# Substitutions in a minibinder against a polyketide cyclase

## The starting design

The starting design is a helical minibinder of 78 residues that rests against its target, a polyketide cyclase, mainly through its second helix.

Target sequence: MTTPPPLPVPVAAALEAASAGNTEDFLAAFAPQGAVDDWGRLFRGHDAIRRWSDAEFIGKEVTLRVTGTRTEGPTTTVSAEVGGKGFNGPSDFAFTVEGAHILLMRITG

Starting binder sequence: SSELILAMFQLAAEELHERYGVVESDGMRVLNQVRRLAGGVPVSELRDELFERIKELDPDLPDEAANFILDSAEEALQ

Here is the predicted structure of the unmutated complex.
Amino acid sequence: MTTPPPLPVPVAAALEAASAGNTEDFLAAFAPQGAVDDWGRLFRGHDAIRRWSDAEFIGKEVTLRVTGTRTEGPTTTVSAEVGGKGFNGPSDFAFTVEGAHILLMRITG
Amino acid sequence: SSELILAMFQLAAEELHERYGVVESDGMRVLNQVRRLAGGVPVSELRDELFERIKELDPDLPDEAANFILDSAEEALQ
Repeated sequence: MTTPPPLPVPVAAALEAASAGNTEDFLAAFAPQGAVDDWGRLFRGHDAIRRWSDAEFIGKEVTLRVTGTRTEGPTTTVSAEVGGKGFNGPSDFAFTVEGAHILLMRITG
Repeated sequence: SSELILAMFQLAAEELHERYGVVESDGMRVLNQVRRLAGGVPVSELRDELFERIKELDPDLPDEAANFILDSAEEALQ
């Protein structure tokens, strides 16, 4: 049996913070110039990410049940079943990491 | 094209939000799930199955919102 490689530290931190409803820890995982790309809708910088997260992500009390992970170069893709107060279902979260921080979290399906 | 489909889905997600209060991120999620489940088959041929899947994902969603999702996906994917 093989074990999956551990997630990069900032990726694990972001996922844990989101599930715990901890907006400040979630934002801290992103570089100051980092971005969320939500199905082509771009939110760059901590202020924009906070507003998006409050309205559409952590503010909707999302839960994430990880179903798979894959890493290619600087990008780790986490597949998850998204739950919460919104319209639930599967999504892929592609995290591009630079150094100790997330540069981009791209949400697709 | 995929770019056109995404743009049409974004407009549909905005309308879902305006009409039914569906958060835009969630609207995009369900529209893309319909696209993936359809797999190149016309939405009209799978409509009942897709409708039931949408209602399973959000049982409280009004039927007219689920039909709007399917109409939007059908238009974008044809």

All structures and outcomes here are computed, and the rankings express predicted interface quality with no support from experiment.

Where helix 2 begins, binder V23, E24 and S25 meet a charged patch formed by target D38, R41, E56 and K60. Binder Q10, M28, R29 and N32 gather around target W39, while binder D26, V30, I54, L57 and D58 surround target F87 in another loop. Each trial is compared with its parent, the best design so far.

## Trial 1: Q10I, S25N and L57N

With Q10I, S25N and L57N, the design is predicted to be a poorer binder than the parent. In the parent, Q10 hydrogen-bonds to the target W39 backbone, S25 bonds to target D38 and E56, and L57 lies against target F87. The variant has no reliable pose, and no single substitution can be blamed.

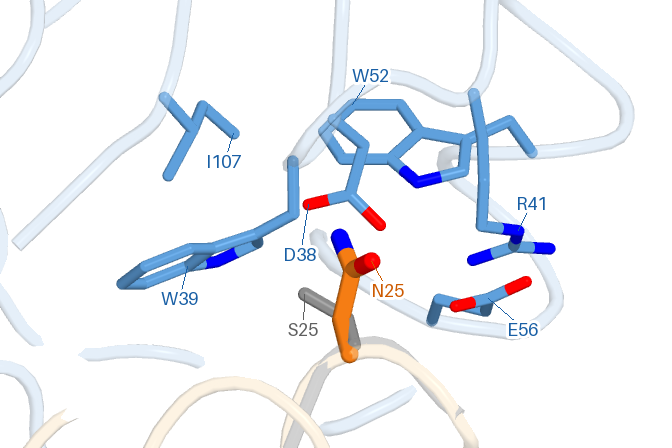
S25N, overlaid on the parent's pose near target D38, W39 and E56, with the old side chain gray, the new one orange and target residues blue. Only one of the repeated predictions is pictured each time, with dashes for its possible hydrogen bonds; only those that persist from model to model count as bonds in the text.

## Trial 2: S25A

The binder bearing S25A underperforms the parent in the prediction. Alanine lacks the hydroxyl that bonds to target D38. Keeping a side chain in this polar spot without that bond may be the cost, though the variant's placement is too uncertain to tell.

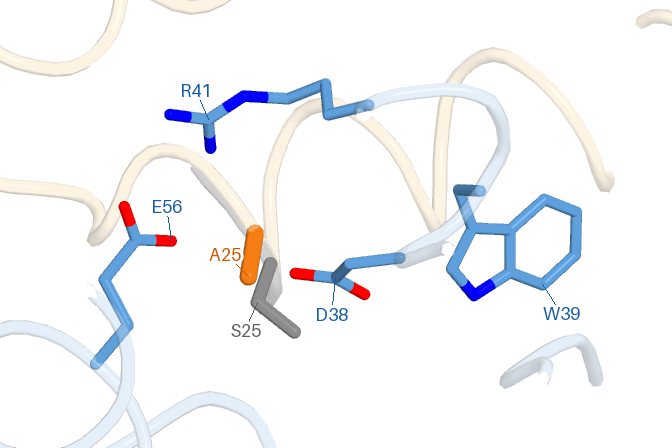
S25A beside target D38, W39, R41 and E56.

## Trial 3: V23N

After V23N, predicted affinity is maintained, and the parent stays. Valine in this binder loop touches target E56 and K60, whereas asparagine touches only E56. Binder S25 also stops packing against target E56, which suggests that these packing contacts contribute little.

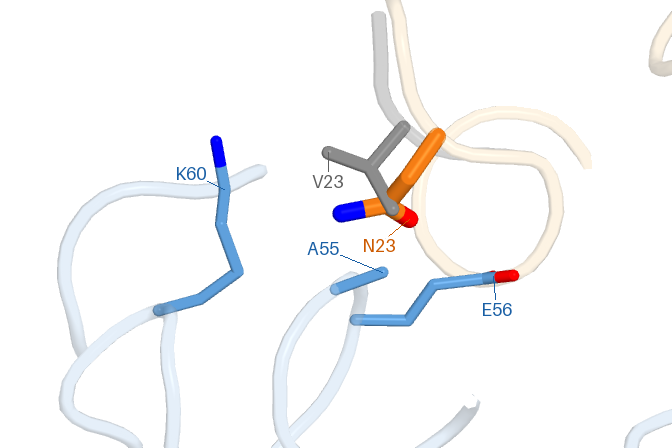
V23N beside target A55, E56 and K60.

## Trial 4: N32K

N32K is expected to give a poorer binder than the parent. The asparagine on helix 2 rests against target W39, and the lysine variant cannot be placed with confidence. A long, charged side chain may fit beside this indole less well than a compact amide.

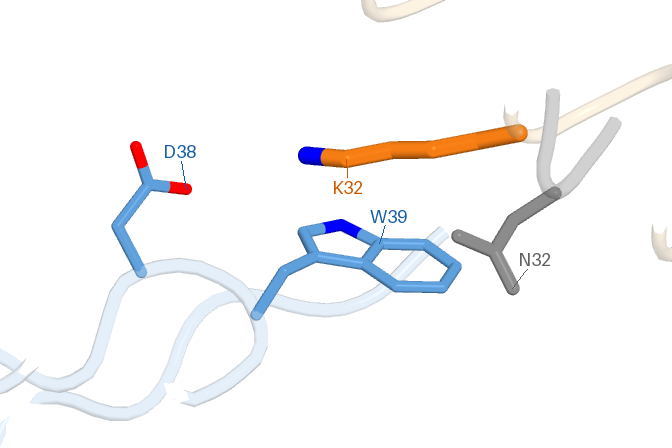
N32K with target D38 and W39.

## Trial 5: V23F, D26L and L57N

The binder carrying V23F, D26L and L57N is predicted to underperform the parent. Phenylalanine adds bulk near target E56 and K60, leucine cannot reproduce the bond from binder D26 to the target F87 backbone, and asparagine makes a hydrophobic partner of F87 polar. No dependable pose emerges, and the effects cannot be separated.

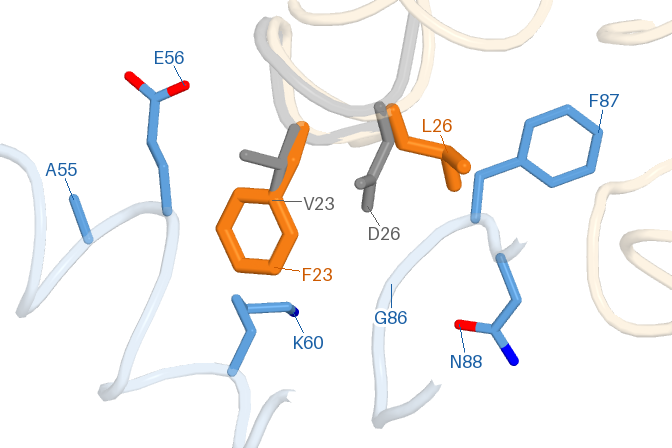
V23F and D26L, overlaid on the parent's pose near target E56, K60, G86 and F87.

## Trial 6: Q10W, M28W and R36E

With Q10W, M28W and R36E, computed affinity worsens. Binder Q10 and M28 both contact target W39, while binder R36 only grazes target P90 and G109. Two added indoles could crowd target W39, but the pose is unresolved and the charge reversal may also matter.

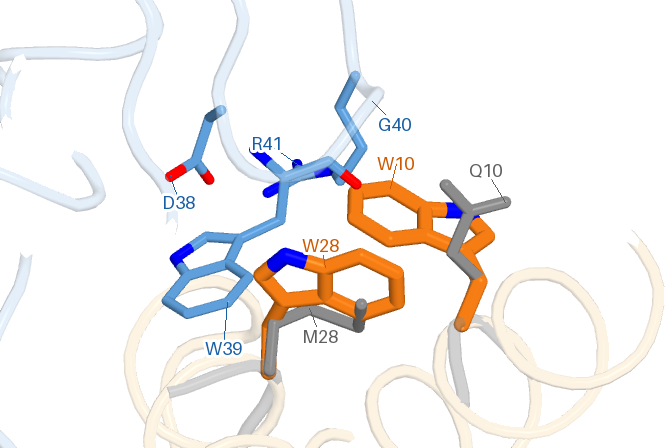
Q10W and M28W, overlaid on the parent's pose near target D38, W39 and R41.

## Trial 7: E24D

E24D yields a poorer predicted binder than the parent. Glutamate packs against target R41 and forms a salt bridge with it. Aspartate keeps the charge but is one methylene shorter, so reach appears to matter, although its own contacts remain uncertain.

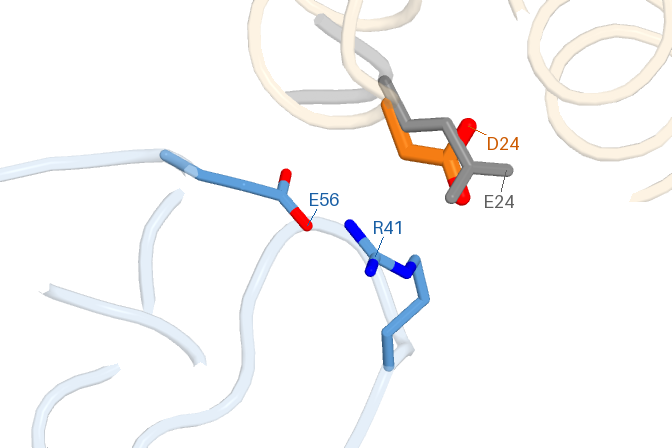
E24D with target R41 and E56.

## Trial 8: D26A

The D26A binder falls behind the parent in the prediction. Aspartate lies against target G86 and F87 and hydrogen-bonds to the F87 backbone. Alanine cannot supply that bond, and the lack of a settled pose is consistent with losing an anchor on this loop.

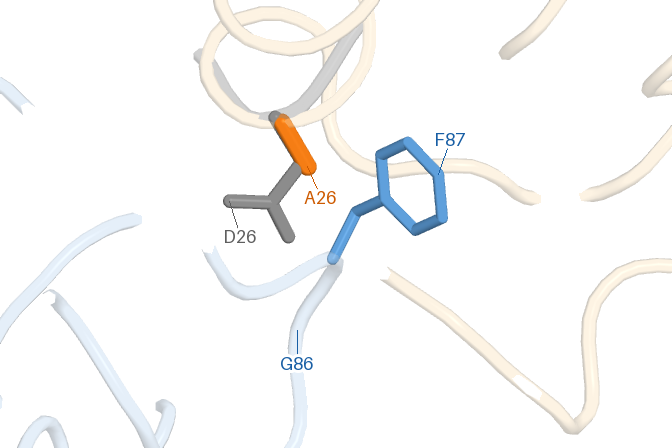
D26A, overlaid on the parent's pose beside target G86 and F87.

## Trial 9: D26N, R29V and L57A

Following D26N, R29V and L57A, predicted affinity declines. Binder R29 packs against target W39, V82 and G89 and bonds to target S91, a span valine is unlikely to cover. The other substitutions both alter partners of target F87, so the cause stays open, as does the variant's pose.

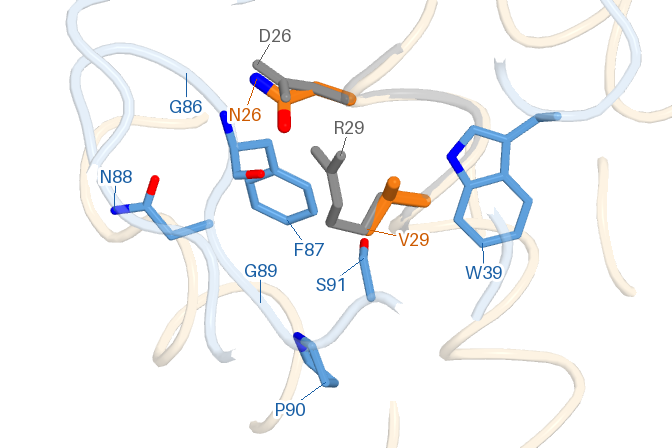
R29V and D26N, overlaid on the parent's pose near target W39, F87 and S91.

## Trial 10: Q10I, D26L and R29M

Together, Q10I, D26L and R29M are expected to weaken binding. The original side chains hydrogen-bond to target W39, F87 and S91, respectively, and all the replacements are nonpolar. Hydrophobic bulk may be a poor substitute for these directional contacts, though no trustworthy pose confirms this.

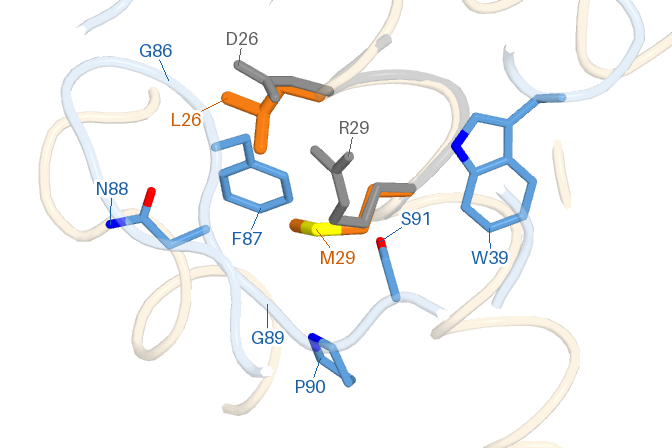
R29M and D26L, overlaid on the parent's pose near target W39, F87 and S91.

## Trial 11: D26H, R29K and D58F

The binder bearing D26H, R29K and D58F is computed to underperform the parent. Both aspartates that contact target F87 become rings, and lysine keeps the charge of arginine but lacks its guanidinium near target S91. The variant's contacts are unreliable, and a helpful substitution could be masked by harmful ones.

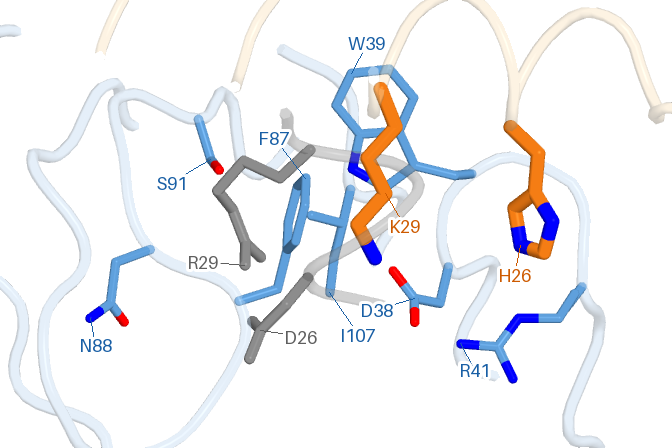
R29K and D26H with target D38, W39, F87 and S91.

## Trial 12: S25K, D26M and R29S

With S25K, D26M and R29S, modelled affinity worsens. The side chains that bond to target D38, F87 and S91 are replaced at once, and no convincing arrangement is found. Added bulk at binder position 25 or lost bonding further along the helix could each contribute.

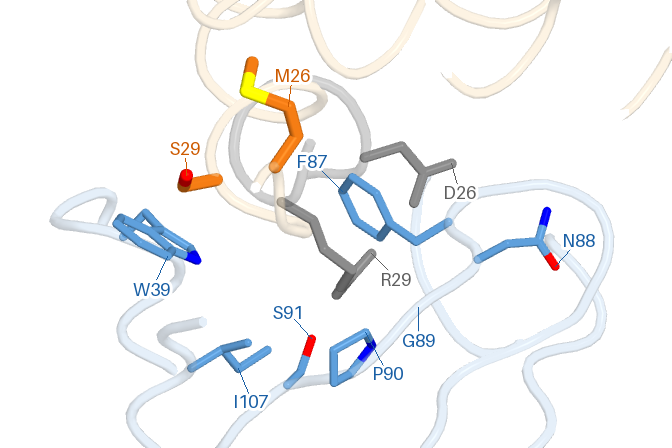
R29S and D26M with target W39, F87 and S91.

## Trial 13: D26N

D26N alone is predicted to make a poorer binder than the parent. Asparagine nearly matches aspartate in shape, yet the variant has no well-defined pose. The bond to the target F87 backbone plausibly favors a carboxylate, a stronger acceptor than a neutral amide, which also fits the result for alanine.

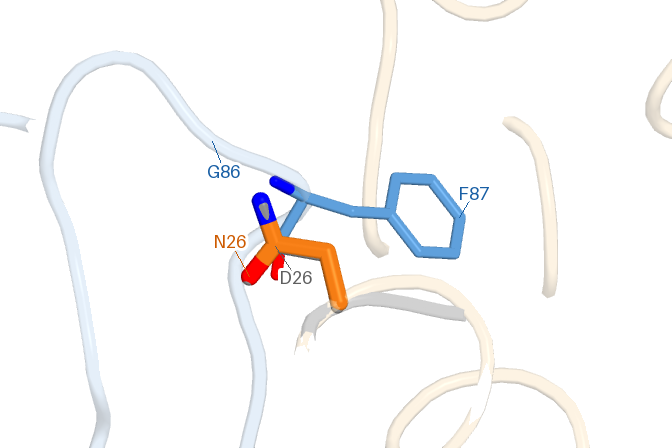
D26N, overlaid on the parent's pose beside target G86 and F87.

## Trial 14: V23E

The binder bearing V23E performs like the parent in the prediction and is not carried forward. Glutamate preserves valine's packing against target E56 and K60 but brings a like charge close to E56. Meanwhile, binder E24 loses its similar proximity and binder L61 gains contact with target F87, so the effects may offset one another.

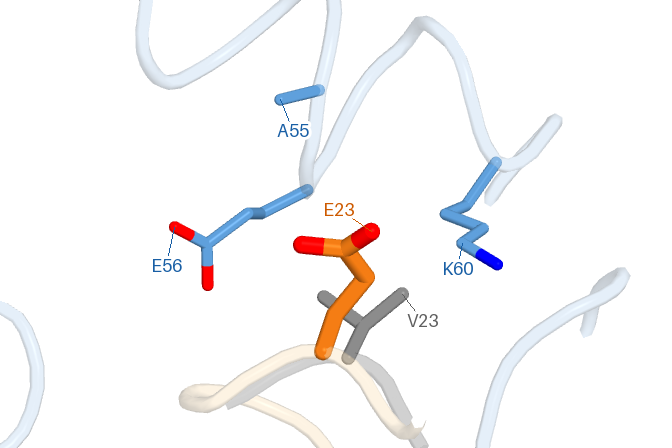
V23E beside target A55, E56 and K60.

## Trial 15: D58L

After D58L, predicted affinity improves greatly, and the variant becomes the parent. Aspartate in this binder loop touches only target F87, while leucine packs against both G86 and F87. Binder R29 and Q33 also come into contact with target F87, as binder I54 leaves it and R29 gives up target V82 and G89.

Burying a carboxylate against a phenyl ring carries a desolvation cost. Leucine probably removes that cost and gives the ring a more hydrophobic surface to rest on.

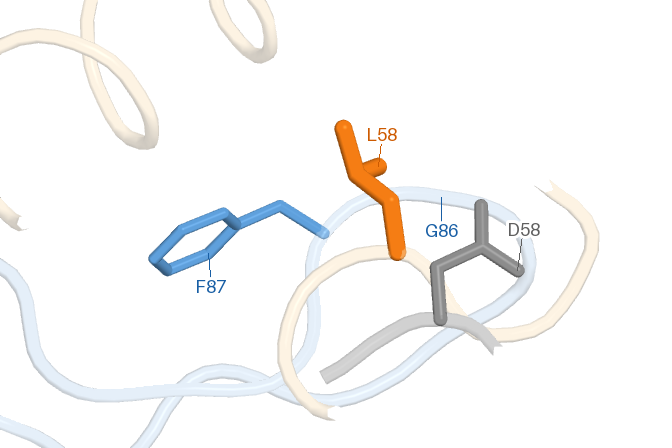
D58L beside target G86 and F87.

## Trial 16: E24Y

E24Y gives a better predicted binder than the parent and is carried forward with D58L. Tyrosine gives up the salt bridge to target R41 but still packs against it, adds packing with target D38 and W39, and hydrogen-bonds to the W39 backbone. It also removes a negative charge near target E56.

Elsewhere, binder R29 gains packing with target S91, and binder S25 loses hydrogen bonds that it makes to target W52 and E56 in the parent. Read alongside E24D, the result suggests that reach matters more here than charge.

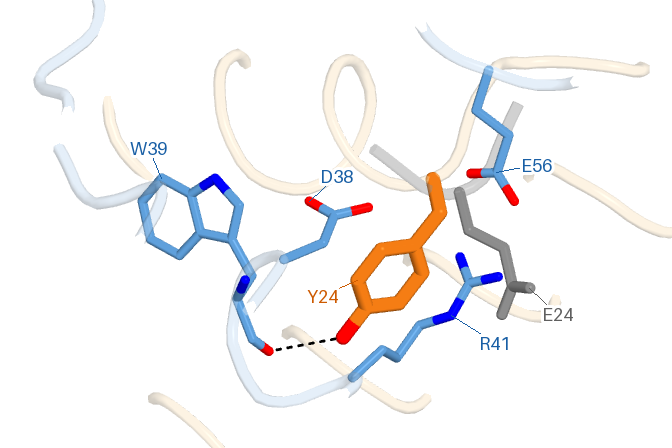
E24Y with target D38, W39, R41 and E56.

## Trial 17: Y24E, S25G and R36K

The binder bearing Y24E, S25G and R36K is predicted to outperform the parent and takes its place. Restored glutamate trades tyrosine's broader contacts for the salt bridge to target R41. Glycine loses serine's bond to target D38 but bonds through its backbone to target E56. Lysine, like arginine before it, only brushes target G109.

Binder R29 now forms a salt bridge with target D38 in place of its bond to target S91. Binder L6 and D26 gain packing against target W39 and G86, respectively, while binder Q10 loses its bond to target W39 and binder V23 leaves target K60.

Removing the side chain at binder position 25 may let R29 take over target D38, which the methyl of alanine might hinder. No trial isolates S25G, however, so the gain belongs to the combination.

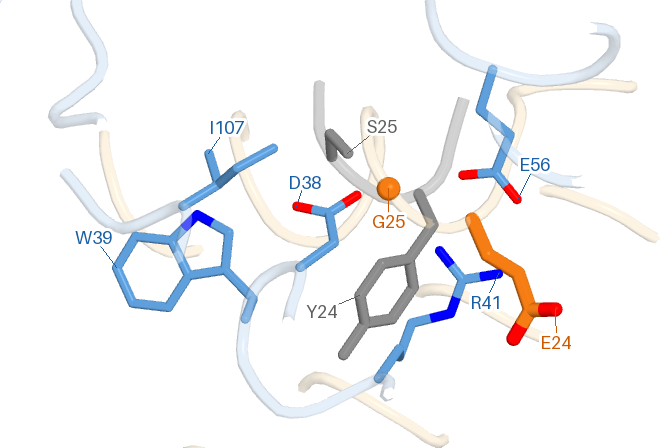
Y24E and S25G with target D38, W39, R41 and E56.

## Trial 18: L57F

With L57F, predicted affinity is maintained, and the parent is kept. Both side chains pack against target F87, and the backbone hydrogen bond to target N88 persists. Binder L58 loses contact with target G86, and the larger ring brings no evident net benefit.

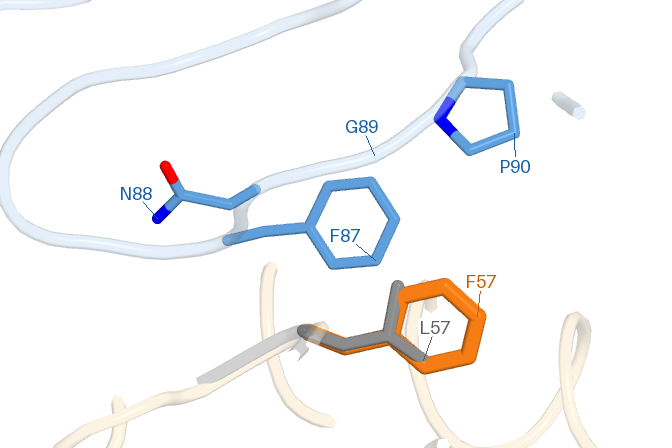
L57F with target F87, N88, G89 and P90.

## The final design and what the target favors

The best design overall comes from trial 17 and differs from the start by S25G, R36K and D58L. It is predicted to bind far better than the starting design, with a confidently modelled interface.

Final binder sequence: SSELILAMFQLAAEELHERYGVVEGDGMRVLNQVRKLAGGVPVSELRDELFERIKELLPDLPDEAANFILDSAEEALQ

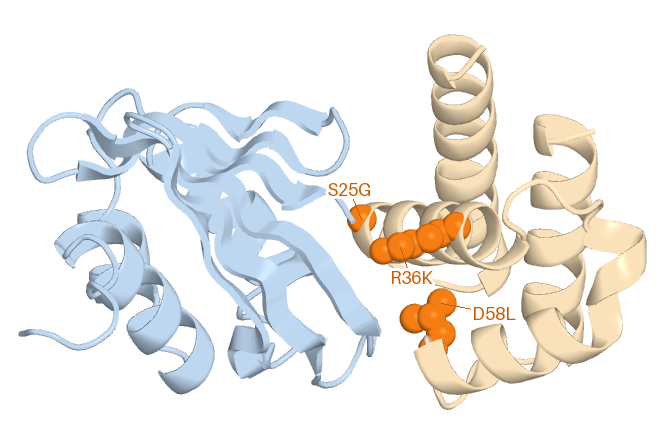
The final complex, with the target pale blue, the binder pale orange and the side chains that differ from the start as orange spheres.

The predictions favor a largely hydrophobic surround for target F87, built from binder V30, L57 and L58 and flanked by R29 and Q33. Leucine in place of aspartate at position 58 gives the clearest single gain, and position 57 accepts leucine or phenylalanine. Aspartate is preferred at binder position 26, where it bonds to the backbone of the same target loop.

Target W39 is covered by binder L6, M28 and N32. At the charged patch, the predictions favor a side chain at binder position 24 long enough to lie against target R41, either glutamate or tyrosine. The best combination pairs glutamate with binder G25, whose backbone bonds to target E56, and binder R29, which meets target D38, although neither G25 nor R29 is tested alone. Binder position 23 tolerates valine, asparagine or glutamate.

The predictions disfavor aspartate at binder position 24, alanine at 25, loss of the carboxylate at 26, lysine at 32 and a carboxylate against target F87 at 58.